The target is the ascorbate-specific PTS system EIIA component from Halanaerobiales.

Target sequence: MISEYLTKDNINLGFKAENWEAAIKKSGSILEANDLIEPEYIDAMIEMVKDKGAYIVITPGLALPHARPEKGAKKNGLSLLTLKEPVEFGHSKNDPVKVVISFCAADDSTHTQMLSELAEFLKDKKNVNYIKEVGSKKELLSYFENYDRGGESNEDLDSMRSRTGQQSYS

Starting nanobody, numbered sequentially along the chain: QVQLQESGGGLVQAGGSLRLSCAASGSGIHRYLLGWYRQAPGKEREFVAAILGDIYTFYADSVKGRFTISRDNAKNTVYLQMNSLKPEDTAVYYCAVIDFADLRAQYWGQGTQVTVSS

All structures and binding effects here were computed, not measured, and may be mistaken.

The first step combined Phe58His in CDR2 with Gln106Lys in CDR3. Phe58 had rested on target Tyr55 and Ile58, while Gln106 had no steady contact. The pair was predicted to bind worse than the start, which remained the working design. His58 kept only the Tyr55 contact, Lys106 found no partner, and binder Tyr56 lost its hold on target Ala119 and Lys123. That rearrangement of CDR2 may explain the loss.

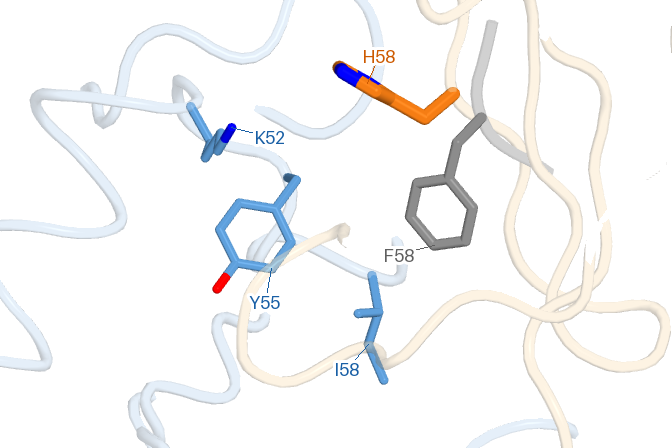
Phe58His beside target Lys52, Tyr55 and Ile58, with the old side chain gray, the new one orange and target residues blue. The close-ups each come from a single predicted structure, whose polar contacts are dashed; the text follows the consensus of the predictions, so the two can differ.

Next came Phe58Pro and Asp99Ile, the latter replacing a CDR3 residue that formed a salt bridge with target Arg68. Predicted affinity fell sharply. The nanobody shifted, Pro58 made no lasting contact, and Ile99 only grazed target Arg68 and Thr112. Binder Asp102 paired with Arg68 instead, but this apparently could not offset changes in both loops.

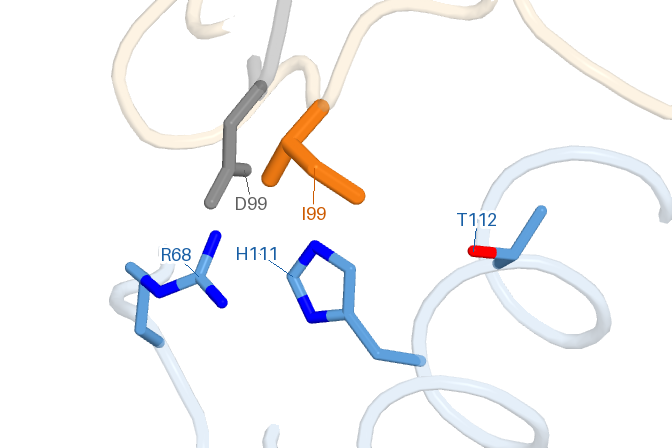
Asp99Ile with target Arg68, His111 and Thr112.

Asp102Lys and Leu103Gly followed in CDR3, where Asp102 had lain against target Met48 and Arg68, and Leu103 against target Lys52 and Tyr55. The result was a large predicted loss, with no reliable binding pose. A lysine could be repelled by Arg68, and glycine has no side chain to replace the leucine's packing, so either may have contributed.

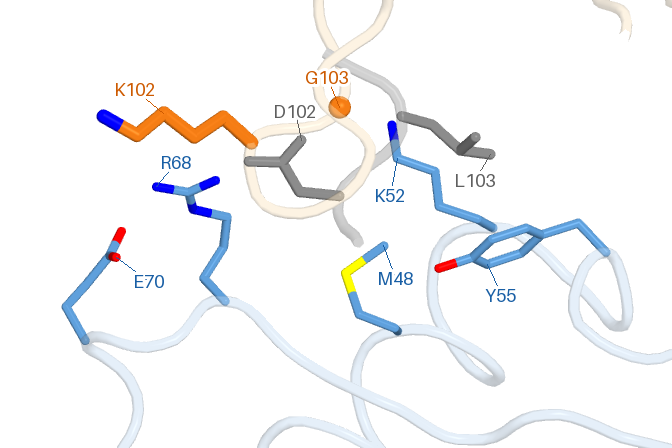
Asp102Lys and Leu103Gly, laid onto the earlier pose, with target Met48, Lys52, Tyr55 and Arg68.

Step four paired Arg31Leu in CDR1 with Phe100Trp in CDR3. Arg31 had hydrogen-bonded to target Gln113 and touched Ser116, and Phe100 had sat among target Tyr55, Ile58, His66 and Leu115. These substitutions were predicted to diminish binding. Leu31 kept only Ser116. Trp100 reached further, to target Leu64 and Phe103, but binder Ala101 lost its backbone hydrogen bond to target Tyr55, suggesting that the bigger ring nudged the loop.

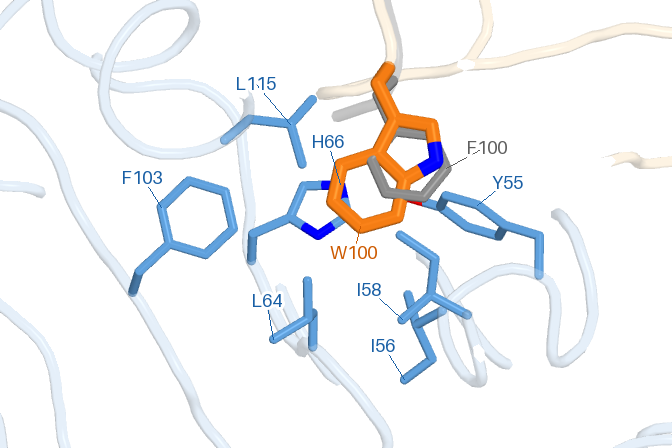
Phe100Trp among target Tyr55, Ile58, Leu64, His66, Phe103 and Leu115.

Asp54Glu and Tyr56Gly were then tried in CDR2. Asp54 had formed a salt bridge with target Lys123, while Tyr56 had packed against target Ile58 and Ala119 and hydrogen-bonded to the backbone of Ala119 and Lys123. The variant was predicted to bind far worse and could not be placed with confidence. Lengthening the acid while removing the ring may have disturbed too much of this patch at once.

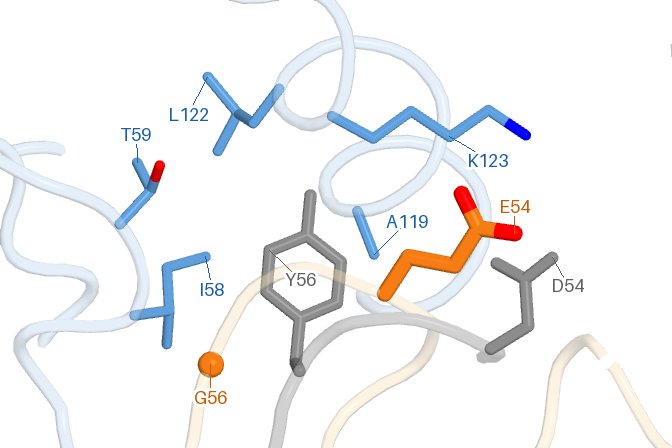
Tyr56Gly and Asp54Glu near target Ile58, Ala119 and Lys123.

Step six made Asp54Gln and Phe58Tyr, altering the partner of target Lys123 and the ring on target Tyr55 and Ile58. It gave a predicted loss. Tyr58 stayed on Tyr55 and hydrogen-bonded to the backbone of target Lys52, but left Ile58. The uncharged Gln54 held nothing steadily, making the missing salt bridge a plausible cause.

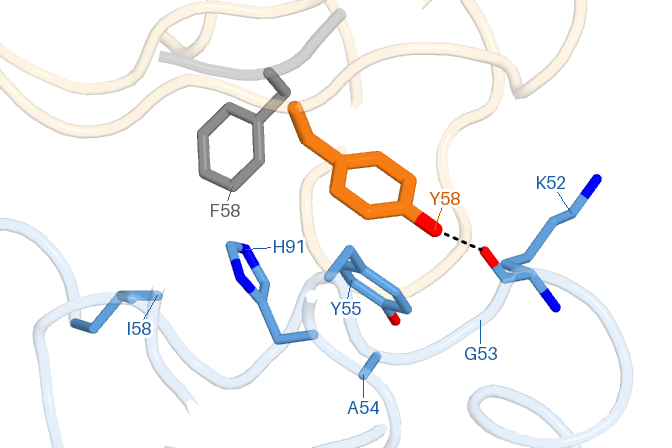
Phe58Tyr with target Lys52, Tyr55 and Ile58.

Leu52Val and Phe58Ala shortened two CDR2 side chains, Leu52 having packed against target Leu115 and Ala119. Predicted affinity dropped steeply, and no dependable pose emerged. Trimming both residues probably left too little hydrophobic surface to meet the target.

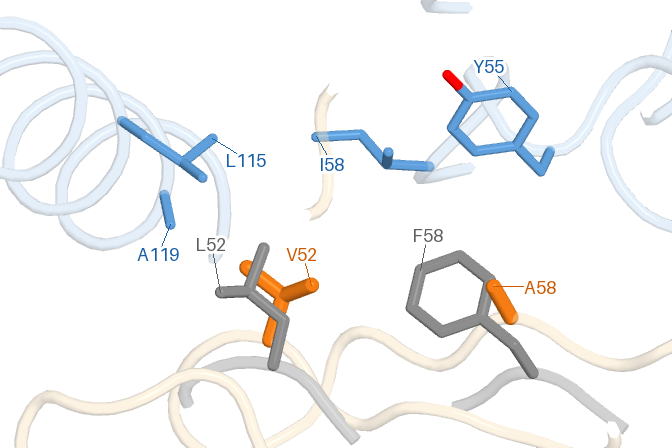
Leu52Val and Phe58Ala facing target Tyr55, Ile58, Leu115 and Ala119.

Step eight combined Leu52Val and Phe58Tyr with Asp102Glu, which lengthened the acid beside target Met48 and Arg68. Though individually conservative, together they were predicted to be strongly deleterious. Again the pose was uncertain. Tyr58 had been compatible with a defined pose in step six, so suspicion fell on the shorter Val52 or the longer Glu102.

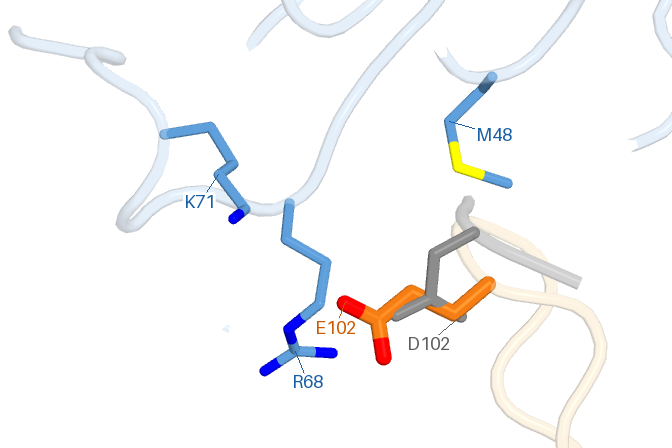
Asp102Glu near target Met48, Arg68 and Lys71.

Asp99Asn and Ala101Val came next in CDR3. Asp99 had paired with target Arg68, and Ala101 had touched target Ala67 and Arg68 while its backbone bonded to Tyr55 and His66. This variant was predicted to bind worse. Val101 kept those bonds and reached target His111, but Asn99 merely brushed Arg68, which paired with binder Asp102 instead. The lost charge or the added bulk may have tilted the nanobody, since Leu52 and Phe58 also lost some packing.

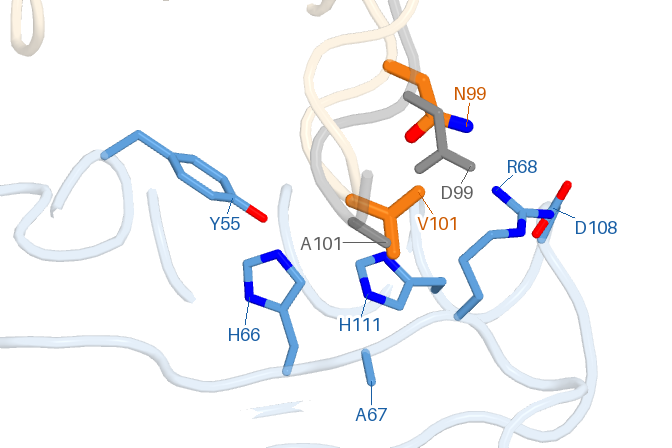
Ala101Val and Asp99Asn with target Tyr55, His66, Arg68, Asp108 and His111.

Step ten joined Tyr56Phe to Gln106Lys, removing the hydroxyl that could bond to the target backbone at Ala119 and Lys123 and replacing a glutamine with no steady partner. The outcome was a predicted gain, and this became the working design. Phe56 nestled against target Ile58, Thr59, Ala119, Leu122 and Lys123, and binder Tyr32 in CDR1 met target Thr112. Lys106 lay near the like-charged target Arg68, so the plain ring's fit in a largely nonpolar patch was the likelier explanation, though it was not tested alone.

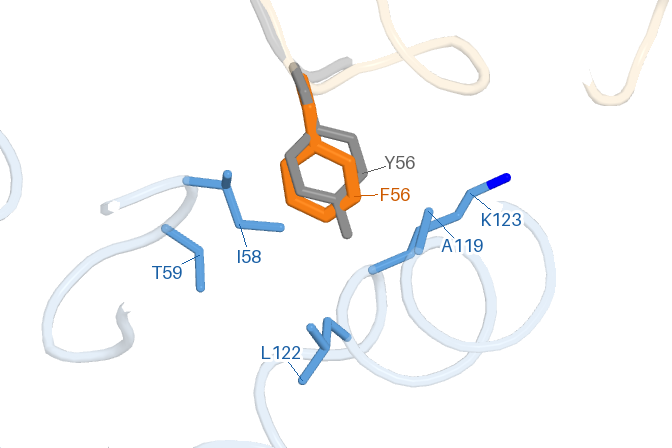
Tyr56Phe among target Ile58, Thr59, Ala119, Leu122 and Lys123.

On that background came Ile55Trp, Phe56Tyr and Ala101Thr. Binder Ile55 in CDR2 had leaned on target Lys123, Phe56 had filled the adjoining patch, and Ala101 had touched target Ala67 and Arg68. The set was predicted to be neutral and was not kept. Trp55 took over the patch, Tyr56 turned to bond with target Tyr55 and His91, and Thr101 bonded to target His66 and His111. Losses at binder Tyr32, Phe58 and Phe100 perhaps cancelled these additions.

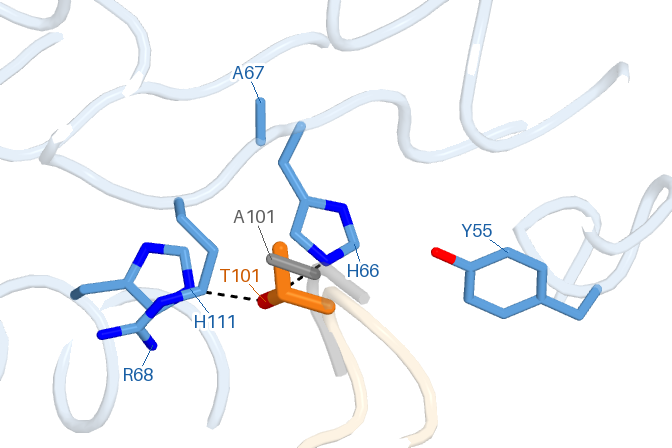
Ala101Thr with target Tyr55, His66, Ala67, Arg68 and His111.

Phe100Leu, Ala101Leu and Asp102Leu rewrote the CDR3 stretch that lay along target Tyr55, His66 and Arg68. They were predicted to diminish binding severely, and no credible pose was found. A run of leucines probably suited this partly polar surface poorly, and may have crowded the loop's backbone hydrogen bonds.

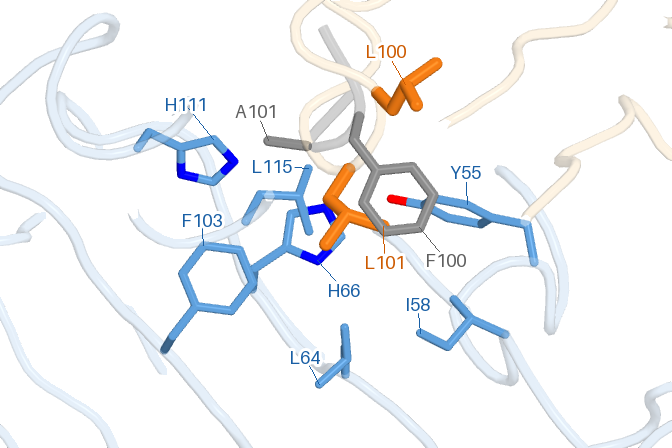
Ala101Leu and Phe100Leu near target Tyr55, Ile58, His66, His111 and Leu115.

Step thirteen tested Arg31Thr and Asp99Glu, at residues then touching target Ser116 and Arg68 respectively. Predicted affinity fell. Thr31 contacted target Thr112 and Ser116. Glu99 kept the salt bridge but lost its packing on Arg68 and approached target Asp108, so the longer acid may have introduced repulsion.

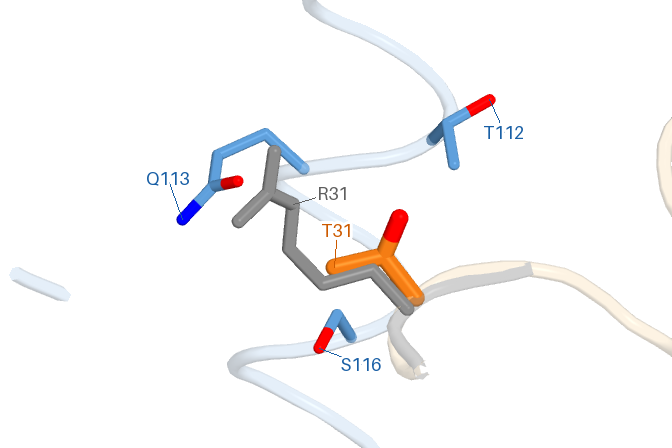
Arg31Thr beside target Thr112, Gln113 and Ser116.

Asp54Glu was then paired with Phe56Gly, changing both residues that flanked binder Ile55 against target Lys123. A large predicted loss followed. The nanobody moved, Glu54 formed no salt bridge, and Gly56 scarcely reached target Ile58. As in step five, the two changes together seemed to unseat CDR2.

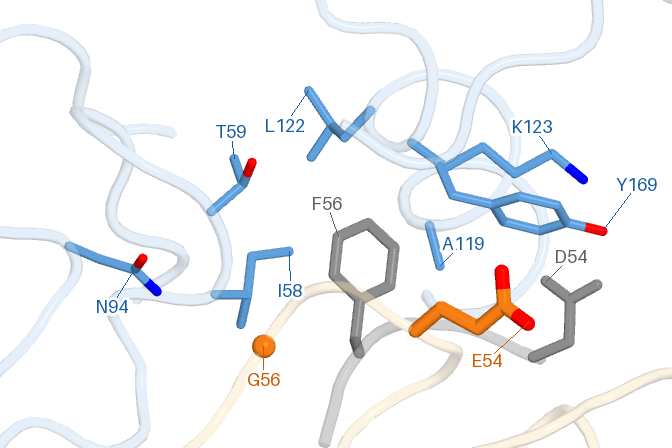
Phe56Gly and Asp54Glu with target Ile58, Thr59, Ala119, Leu122 and Lys123.

Leu33Ala and Phe58Ile came next. Leu33 in CDR1 had made no steady target contact, whereas Phe58 still covered target Tyr55 and Ile58. The pair was predicted to boost binding and was carried into the working design. Ala33 likewise touched nothing, binder Ile58 met only target Tyr55, and Phe100 lost contacts with target Tyr55 and His66. The contacts did not explain this gain.

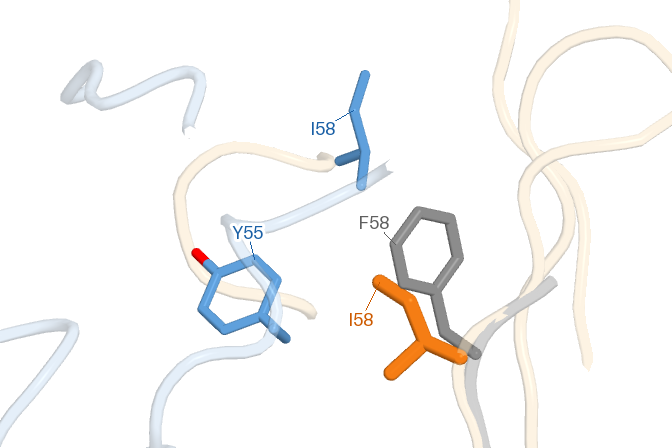
Phe58Ile against target Tyr55 and Ile58.

Step sixteen made Phe56Gly, Thr57Pro and Ile58His in CDR2. Phe56 had occupied the patch around target Ala119, Thr57 had no regular partner, and binder Ile58 had rested on target Tyr55. Predicted affinity was essentially unchanged, so the working design stood. Gly56 formed a backbone-to-backbone hydrogen bond with target Ile58, binder Leu52 and Ile55 picked up packing, and His58 stayed on Tyr55. With Asp54 intact, and proline perhaps stiffening the loop, the ring's loss could apparently be compensated.

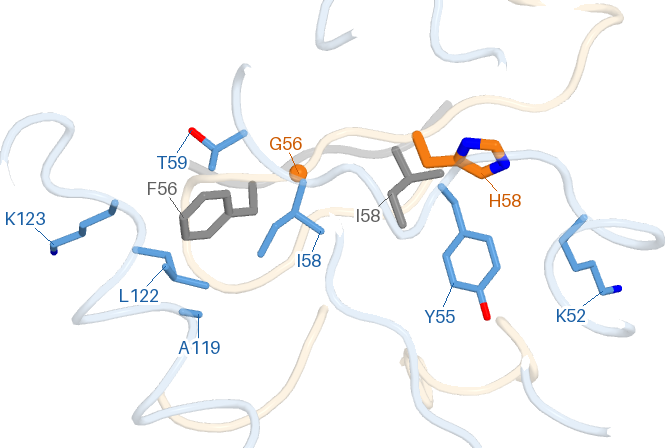
Phe56Gly and Ile58His with target Tyr55, Ile58, Ala119, Leu122 and Lys123.

Arg31Gln, Asp54Trp and Ile58Trp replaced the residues facing target Ser116, Lys123 and Tyr55, respectively. The variant was predicted to bind much worse and had no trustworthy pose. Losing the salt bridge while fitting two bulky rings into CDR2 was a likely cause.

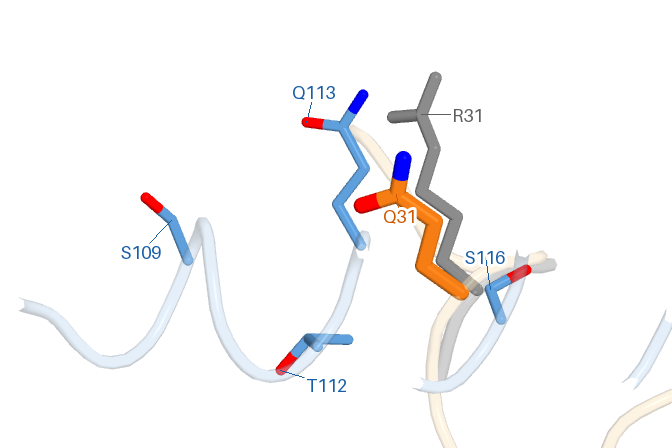
Arg31Gln near target Thr112, Gln113 and Ser116.

Step eighteen combined Ile55Val, Ile58His and Phe100His. Binder Ile55 and Ile58 had touched target Lys123 and Tyr55, while Phe100 had packed on target Ile58 and Leu115, its backbone bonded to Tyr55. These substitutions were predicted to be beneficial and were kept. Val55 and His58 preserved the old contacts. His100 left target Ile58 but regained packing on Tyr55 and His66 and bonded to His66 through both backbone and side chain, while binder Phe56 regained target Thr59. A compact, polar ring may suit this site, although the three substitutions were not separated.

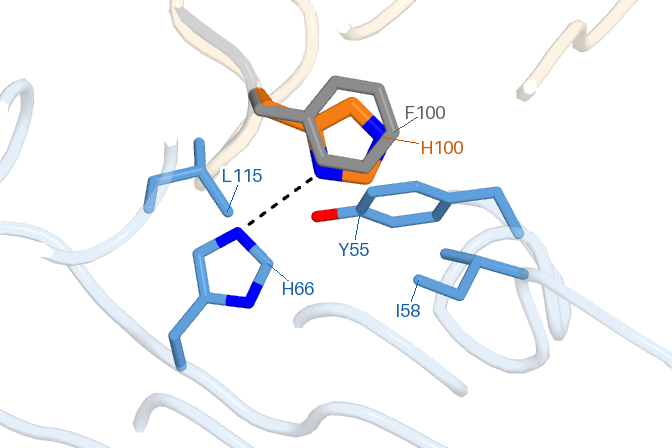
Phe100His among target Tyr55, Ile58, His66 and Leu115.

That variant was the best overall, carrying Leu33Ala, Ile55Val, Tyr56Phe, Phe58His, Phe100His and Gln106Lys. It was predicted to bind far better than the start, with a confidently modelled interface in which Lys106 also formed a salt bridge with target Asp108.

Final sequence: QVQLQESGGGLVQAGGSLRLSCAASGSGIHRYALGWYRQAPGKEREFVAAILGDVFTHYADSVKGRFTISRDNAKNTVYLQMNSLKPEDTAVYYCAVIDHADLRAKYWGQGTQVTVSS

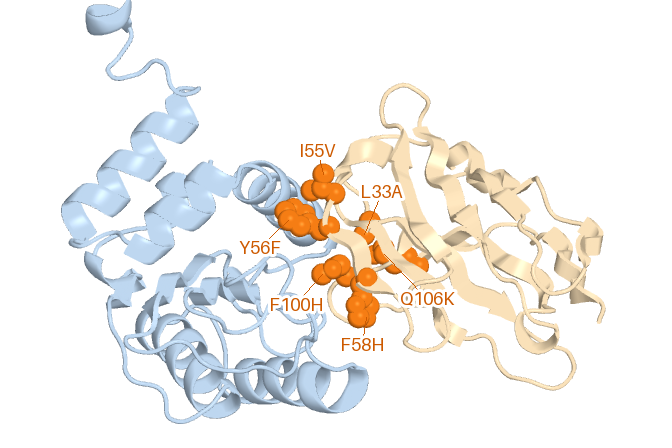
The final complex, with the target pale blue, the binder pale orange and side chains that differ from the start as orange spheres.

For this target, the predictions favor a binder that grips with CDR2 and CDR3 and places short acids against two positive residues: Asp54 on target Lys123 and Asp99 on target Arg68. Every variant that changed either was predicted to bind worse, even with glutamate, though other substitutions always came along. Between them, the models favor Leu52 on target Leu115 and Ala119, and a nonpolar ring, best supplied by Phe56, in the patch formed by target Ile58, Thr59, Ala119 and Leu122. Rearranged loops could do without that phenylalanine, but brought no predicted gain.

In CDR3, the predictions favor a compact ring at position 100, with histidine able to bond to target His66, and a small residue at 101 that lets the backbone meet target Tyr55. Asp102 and Leu103 are best retained against target Met48, Arg68, Lys52 and Tyr55. Position 58 needs to cover target Tyr55, and whether isoleucine or histidine suited it depended on the surrounding substitutions. The combinations to avoid, by these predictions, are those that neutralize or lengthen the acids, shrink Leu52, put proline, alanine or tryptophan at 58, or load the CDR3 tip with bulky hydrophobic side chains.